# Designing an antibody Fv against PurS

The target is the PurS subunit of phosphoribosylformylglycinamidine synthase, from the Terrabacteria group.

Target sequence: MIKVNVYVTLKKEILDTQGLVIKNAIPQIGFNNVENVRFGKFIQLEIEQRSKSEEDIKKEIEYLCDRLLSNPIIEDFKYEIL

Starting Fv, numbered sequentially along each chain: VH: QVQLVQSGAEVKKPGSSVKVSCKASGGDFSGLYVSWVRQAPGQGLEWMGWIFILNGNTNYAQKFQGRVIITADESSNTAYMELNSLKSEDTAVYYCAKGVYVRSGSSKSRSSHYLNIWGQGTMVTVSS VL: DIVLTQTPLSLPVSLGDQASISCRSSQSLEDDDGDNFLHWYLQKPGQSPKLLIYKASNRESGVPDRFSGSGSGTDFTLKISRVEAEDLGVYFCSQGTHGGIHTFGAGTKLELK

This is the structural model for those sequences.
């Protein structure tokens, strides 16, 4: 089993409405010192490897990120192999 | 929690070899990258090489190329570092460390490893 | 090879002081997404190194919030807001590019005056 953490956020030029809603709500609970909020997805994968090739494993993860876990037009992804 | 437990201290003569073991315990060993780092007394950290566990591929620092052999036994969750032709300058504490591979993005961007779990270290003393 | 230059090499402090340690890289460690691939480790006396900060500013689990990392490109800083006795030891910055070698700074010894 290979453990992978995936982080997906909107690109900086795309309006982050969930982040903005959170930012605008924070003063209502007494915080005035939060300058910015970014909202995203955290996805944890456990992959039964089909190849022992390091490059094949990375390509498979990146394919999954590009095709399903993110929309590459409006989002960026990052991943960690643990 | 996964822990890395290394073999005990060794005293060696110049010209001999040492093999240090590094065993993962305390859970599923899911790590794919193991690095070896040494530290001579009173000195900084010196990276020796890493191994990709699944296929045994290695990458060695140029300084150690030809003298170091890093291996792994996936079935026992154990990595090994063997250093040949020992000299007094090889007296050091030898650490194993589990690497985490990190990469950004859908474009050609940088990637890196960082070492999030370290073994307790193995003192190797080379003396005549 | 990427060279990491730490300053100062020795940092004497009193408990409760703020401390600041610098690491300069010979090449940019920043990618197009704004991530910076510089990492910080603490080695306490008689112990193995321990990860503190990864990717310039992310604290590892269990690291107190008095530790903070900042910087980008070639210039990075580790700050400790209030030094405690358990913070004493040697701090190393490090980078580890994929397919390349790991390199470490020479270390900064944080010690009592």
């Amino acid at each position: 089993m290979i453990k992978v953490n995936v982080y997906v956020t909107l690109k900086k030029e795309i309006l982050d409405t969930q982040g903005l809603v959170i930012k605008n709500a924070i003063p209502q609970i007494g915080f005035n010192n939060v300058e910015n909020v970014r909202f995203g997805k955290f996805i944890q994968l456990e992959i039964e490897q089909r190849s022992k090739s390091e490059e094949d494993i990375k390509k498979e993860i990146e394919y999954l990120c590009d095709r399903l876990l993110s929309n590459p037009i409006i989002e960026d992804f990052k991943y960690e192999i643990l | 929690q996964v822990q890395l437990v290394q073999s005990g201290a060794e005293v060696k003569k110049p010209g001999s070899s040492v093999k240090v073991s590094c065993k993962a315990s305390g859970g599923d060993f899911s790590g794919l990258y193991v690095s070896w780092v040494r530290q001579a007394p009173g000195q900084g950290l010196e990276w020796m090489g890493w191994i990709f566990i699944l296929n045994g591929n290695t990458n060695y620092a140029q300084k150690f190329q030809g003298r170091v052999i890093i291996t792994a036994d996936e079935s026992s969750n154990t990595a090994y570092m063997e250093l040949n032709s020992l000299k007094s300058e090889d007296t050091a504490v030898y650490y194993c460390a589990k690497g985490v591979y990190v990469r950004s993005g859908s474009s050609k961007s940088r990637s890196s490893h960082y070492l999030n779990i370290w073994g307790q270290g193995t003192m190797v003393t080379v003396s005549s | 090879d990427i060279v990491l230059t730490q300053t100062p090499l020795s940092l004497p402090v009193s408990l409760g002081d703020q401390a600041s340690i610098s690491c300069r890289s010979s090449q940019s460690l920043e990618d197009d997404d704004g991530d910076n691939f510089l990492h910080w480790y603490l080695q306490k006396p008689g112990q193995s190194p321990k990860l503190l900060i990864y990717k310039a500013s992310n604290r590892e689990s269990g690291v107190p919030d008095r530790f903070s990392g900042s910087g980008s490109g070639t210039d990075f800083t580790l700050k400790i807001s209030r030094v405690e006795a358990e913070d004493l030891g040697v701090y190393f910055c490090s980078q580890g590019t994929h397919g390349g070698i790991h390199t470490f700074g020479a270390g900064t010894k944080l010690e009592l005056k």

Every structure and outcome here is a model's prediction, plausible but untested by experiment.

1. What does heavy-chain S30G do in CDR-H1? Prediction: the mutant is about as likely to bind as the starting design, which remains the incumbent. Ser30 only grazes the target's Met1 and Leu82, and glycine only grazes Lys3 and Leu82, so the serine side chain seems to contribute little.

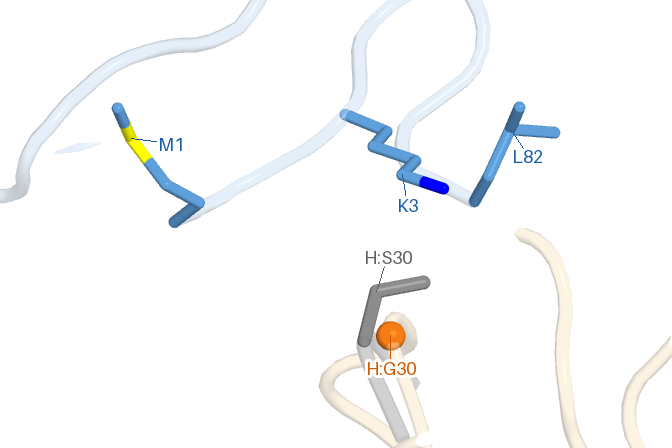
Heavy-chain S30G beside target Met1, Lys3 and Leu82, with the old side chain gray, the new one orange and target residues blue. The close-ups each come from a single predicted structure, whose polar contacts are dashed; some don't hold up in repeat predictions, and the text doesn't count them.

2. How does heavy-chain G99Y fare in CDR-H3? Prediction: it comes out far behind. Gly99 makes only glancing contact with target Ile81, and with tyrosine the model cannot settle on a binding pose. A bulky ring may not fit at the base of this loop.

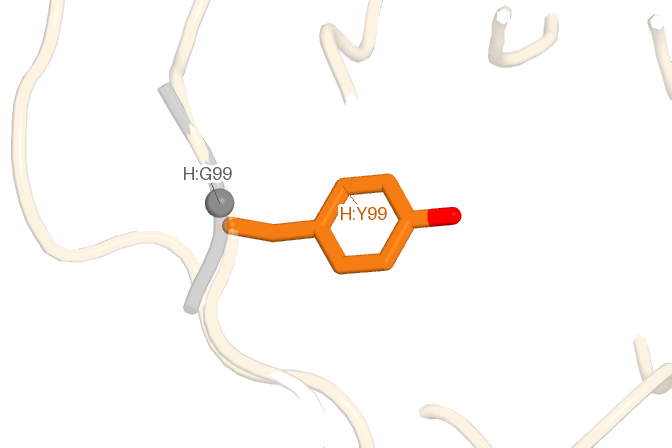
Heavy-chain G99Y, with no target residue near enough to draw.

3. What happens when heavy-chain D28T joins light-chain D33I? Prediction: the pair comes out ahead and becomes the incumbent. In CDR-L1, Asp33 sits near the like-charged target Asp76, whereas isoleucine packs against Asp76 and Lys78. Heavy-chain position 28, in CDR-H1, has no steady target contact either way. Trading repulsion for packing is a plausible explanation, but neither replacement is tested alone.

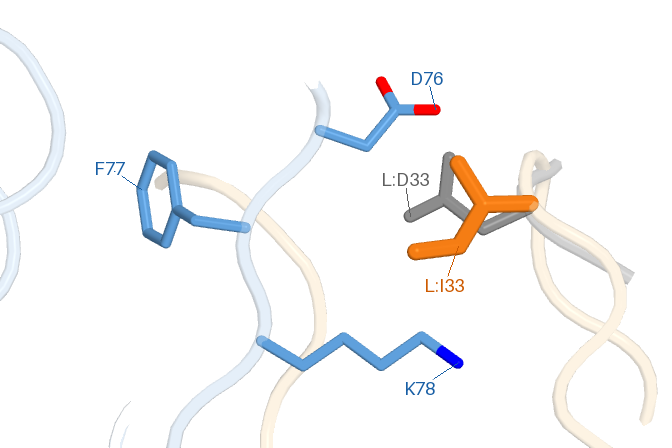
Light-chain D33I beside target Asp76, Phe77 and Lys78.

4. What is the effect of heavy-chain Y101I in CDR-H3? Prediction: the mutant is much less likely to bind, by the model. Tyr101 lies against target Lys58, Tyr79 and Ile81, and forms a backbone-to-backbone hydrogen bond with Ile81. Isoleucine yields no reliable pose, perhaps because a short, branched side chain cannot span helix and strand as the ring does.

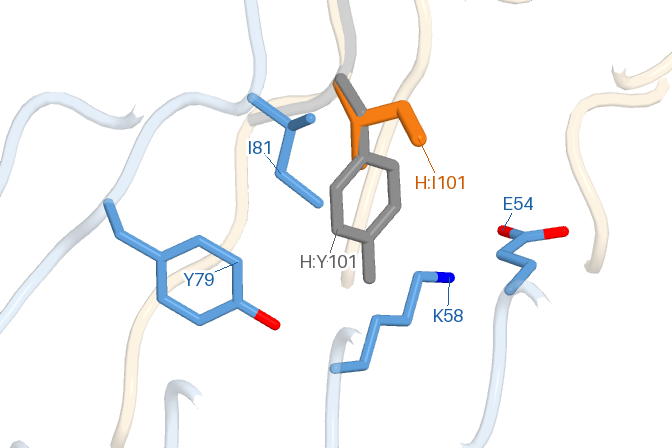
Heavy-chain Y101I with target Glu54, Lys58, Tyr79 and Ile81.

5. Where does heavy-chain N116D, later in CDR-H3, leave the design? Prediction: far behind the incumbent. Asn116 has no lasting contact with the target, yet aspartate leaves the pose uncertain. The contacts do not explain this, though the new charge might disturb the loop.

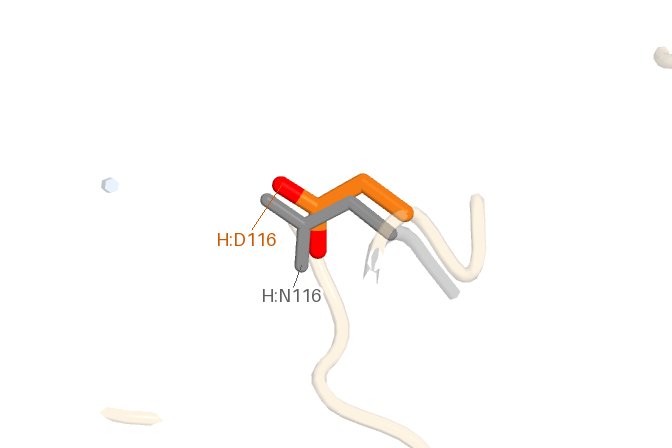
Heavy-chain N116D, with no target residue within drawing range.

6. How does heavy-chain V102H compare in CDR-H3? Prediction: binding becomes much less likely, by the model. Val102 rests against target Glu80, and histidine keeps that contact while adding a hydrogen bond to it. The contacts alone do not account for the drop. One possibility is that valine, which favors extended backbones, better suits a stretch running alongside the target's strand.

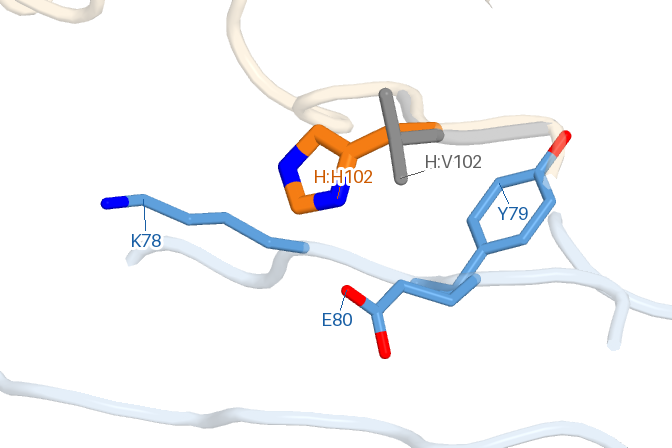
Heavy-chain V102H next to target Lys78, Tyr79 and Glu80.

7. What comes of heavy-chain Y33N/S104Y? Prediction: the double mutant falls far behind. Tyr33 in CDR-H1 packs against target Glu54 and hydrogen-bonds to it, while Ser104 in CDR-H3 just brushes target Phe77 and Lys78. With both replaced, no dependable pose emerges. Losing one ring, crowding in another, or both could be responsible.

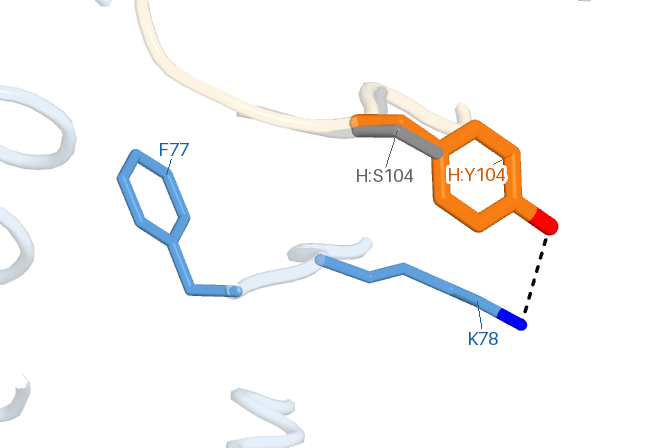
Heavy-chain S104Y beside target Phe77 and Lys78.

8. What does heavy-chain S106L do in CDR-H3? Prediction: the mutant is less likely to bind, by the model. Ser106 skims target Glu62 and Phe77. Leucine packs against both and against Asp66, and heavy-chain Phe52 gains contact with target Ile57. The added contacts bring no benefit, possibly because covering two carboxylates with a greasy side chain costs them water.

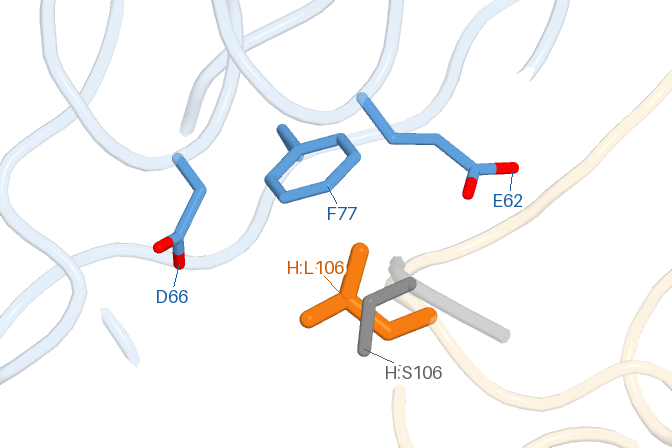
Heavy-chain S106L among target Glu62, Asp66 and Phe77.

9. How does heavy-chain F52W/Y101M fare? Prediction: it trails the incumbent by a wide margin. In CDR-H2, tryptophan keeps Phe52's packing against target Glu54 and adds a hydrogen bond to the backbone of target Lys52. Met101 retains the contacts with target Lys58 and Ile81, backbone bond included, but loses Tyr79. Heavy-chain Arg103 now packs against target Glu62 but also sits near the like-charged Lys58. Losing the Tyr101 ring could matter, as with Y101I, but the two replacements cannot be separated.

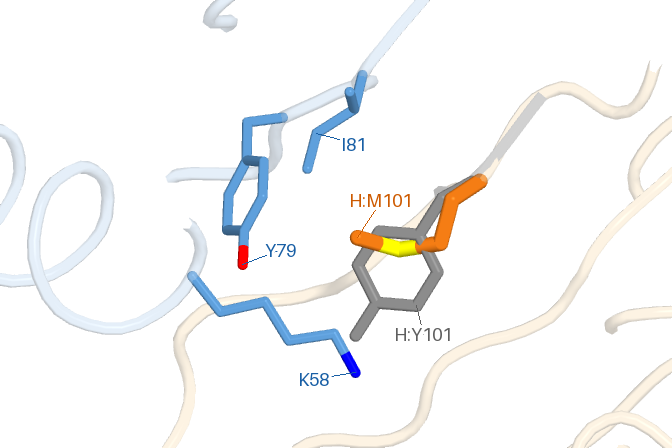
Heavy-chain Y101M with target Lys58, Tyr79 and Ile81.

10. What about heavy-chain F52N in CDR-H2? Prediction: this mutant is far less likely to bind, by the model. Phe52 lies against Glu54 on the target's helix, and with asparagine the Fv cannot be placed with confidence. A small amide probably cannot supply the ring's broad packing surface.

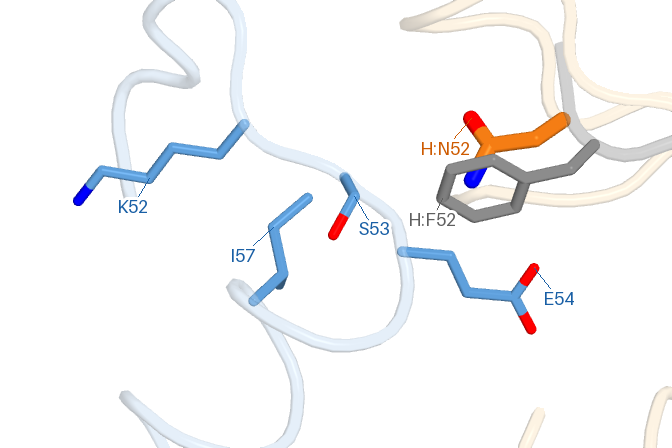
Heavy-chain F52N near target Lys52, Ser53, Glu54 and Ile57.

11. What follows from heavy-chain R103S in CDR-H3? Prediction: the mutant comes out ahead and takes over as the incumbent. Arg103 forms a salt bridge with target Glu62, packs against Tyr79 and hydrogen-bonds to it backbone to backbone. Serine gives up the salt bridge but keeps both Tyr79 contacts. The backbone pairing may be what counts, with a long, flexible cation near target Lys58 costing more than its salt bridge returns.

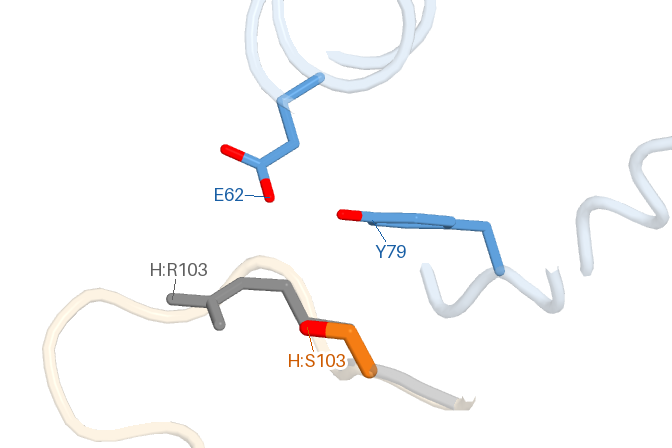
Heavy-chain R103S beside target Glu62 and Tyr79.

12. How does heavy-chain L54F combine with light-chain I33M? Prediction: the pair comes out behind. Leu54 in CDR-H2 touches target Gln49 and Lys52, while phenylalanine keeps only Gln49. Light-chain Ile33 touches target Lys78 in this incumbent, and methionine reaches Asp76 as well. Heavy-chain Leu32 also loses target Ile2. A poorer fit around the heavy chain could be the cause, though neither replacement is isolated.

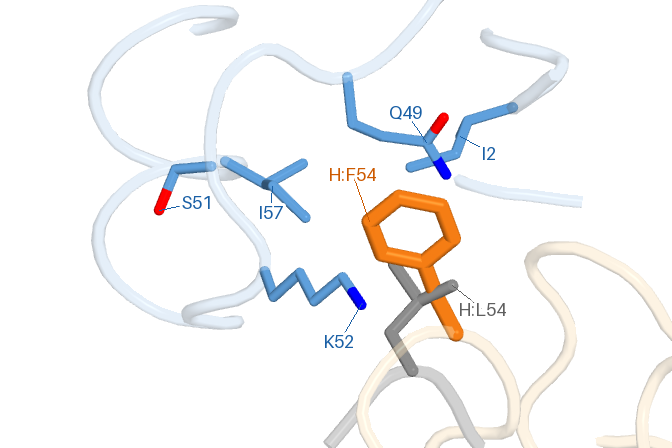
Heavy-chain L54F with target Ile2, Gln49, Ser51, Lys52 and Ile57.

13. What is the result of heavy-chain Y33L in CDR-H1? Prediction: a large fall in the modelled likelihood of binding. Tyr33's hydrogen bond and packing with target Glu54 vanish, and leucine finds no steady partner. Heavy-chain Leu32 also loses target Ile2 and Ile81, and heavy-chain Leu54 loses target Lys52. Tyrosine's reach and hydroxyl appear to help seat its neighbors too, which would also fit the mutant carrying Y33N.

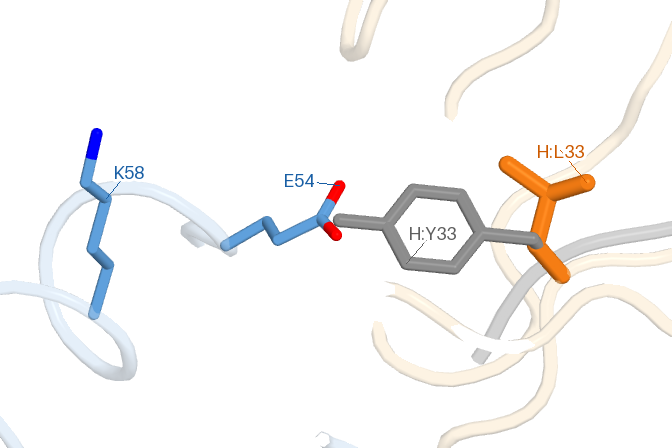
Heavy-chain Y33L near target Glu54 and Lys58.

14. How does heavy-chain G31W perform in CDR-H1? Prediction: it lands far behind the incumbent. Gly31 scarcely meets target Leu82. Tryptophan packs against target Ile2, Gln49, Ile57 and Ile81, while heavy-chain Leu32 loses Ile81. Despite its many contacts, the large ring may displace its neighbor or strain a loop that relies on glycine's flexibility.

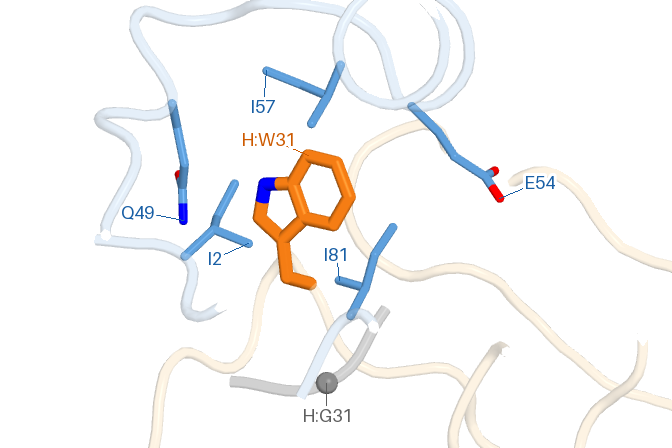
Heavy-chain G31W with target Ile2, Gln49, Glu54, Ile57 and Ile81, the old binder overlaid on the new pose.

15. What does light-chain I101P do in CDR-L3? Prediction: the mutant is more likely to bind, by the model, and becomes the incumbent. Neither isoleucine nor proline holds a contact with the target. Elsewhere, however, light-chain His98 gains a hydrogen bond to target Glu54, heavy-chain Tyr101 gains one to target Lys58, and heavy-chain Ser104 packs against target Lys78. Proline restricts the backbone and may hold CDR-L3 in a shape that helps the surrounding residues engage.

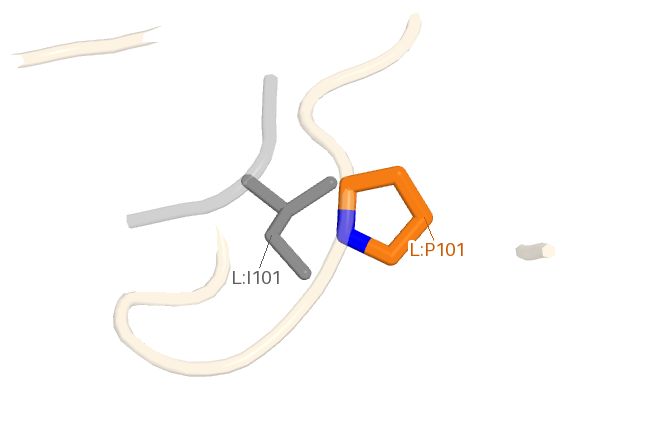
Light-chain I101P, with no target residue close enough to show.

16. What happens with heavy-chain L54E in CDR-H2? Prediction: the mutant comes out far behind. Glutamate keeps Leu54's contact with target Gln49 but trades Lys52 for Ile2. In the heavy chain, Ser30 gains a hydrogen bond to the backbone of target Met1, Tyr33 meets target Ile81 and Trp50 meets target Glu54, but Tyr101 loses its hydrogen bond to target Lys58. The interface seems to shift, and, as with L54F, leucine's fit against Lys52 is lost.

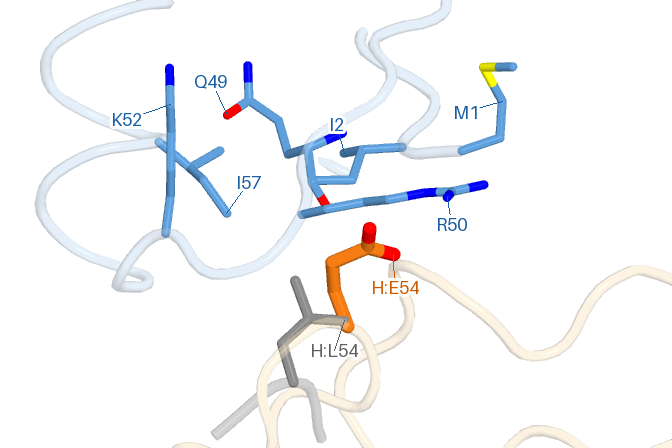
Heavy-chain L54E among target Met1, Ile2, Gln49, Arg50, Lys52 and Ile57.

17. How does heavy-chain F52K fare in CDR-H2? Prediction: it is much less likely to bind, by the model. Lysine might in principle pair with target Glu54, where Phe52 packs, but no convincing pose appears. Together with F52N, this suggests that the position needs the ring's shape more than a polar partner for the glutamate.

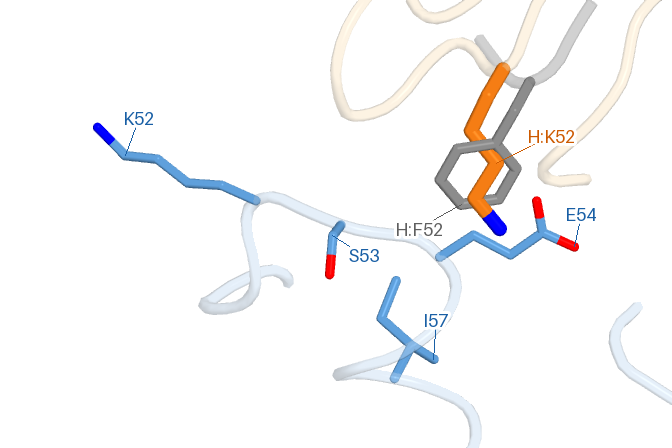
Heavy-chain F52K near target Lys52, Ser53, Glu54 and Ile57.

The best design overall is mutant 15, which carries heavy-chain D28T/R103S and light-chain D33I/I101P. It comes out far ahead of the start in the prediction, with a confidently modelled interface.

Final Fv: VH: QVQLVQSGAEVKKPGSSVKVSCKASGGTFSGLYVSWVRQAPGQGLEWMGWIFILNGNTNYAQKFQGRVIITADESSNTAYMELNSLKSEDTAVYYCAKGVYVSSGSSKSRSSHYLNIWGQGTMVTVSS VL: DIVLTQTPLSLPVSLGDQASISCRSSQSLEDDIGDNFLHWYLQKPGQSPKLLIYKASNRESGVPDRFSGSGSGTDFTLKISRVEAEDLGVYFCSQGTHGGPHTFGAGTKLELK

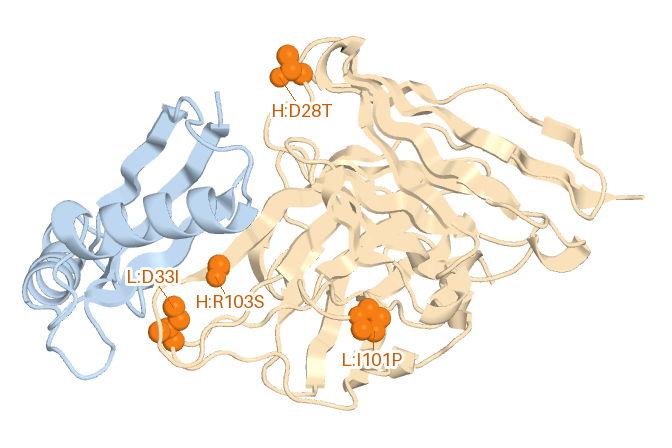
The final complex, with the target pale blue, the binder pale orange and side chains that differ from the start as orange spheres.

What does PurS want from a binder? The predictions favor a CDR-H3 that runs along the target's strand, with heavy-chain Tyr101, Ser103 and Gly105 making backbone hydrogen bonds to target Ile81, Tyr79 and Phe77. In the heavy chain, they prefer tyrosine at 101 to bridge helix and strand, valine at 102 against target Glu80, and small serines at 103 and 106.

At the target's helix, they favor heavy-chain Tyr33 and Phe52 against Glu54, with light-chain His98 hydrogen-bonding to Glu54 and Lys58. Proline at light-chain 101 appears to help indirectly. Target Lys52 is met by heavy-chain Leu54's packing, Asn55's hydrogen bond to its backbone and a salt bridge from framework Glu74. Near target Asp76 and Lys78, the favored design has a nonpolar light-chain Ile33, while light-chain Asp35 keeps its salt bridge to Lys78.

The predictions disfavor replacing the heavy-chain aromatics at 33, 52 and 101, putting large rings in place of heavy-chain Gly31 or Gly99, and introducing acids at heavy-chain 54 or 116. Extra contacts alone are a poor guide, since several mutants gain them and still fall behind.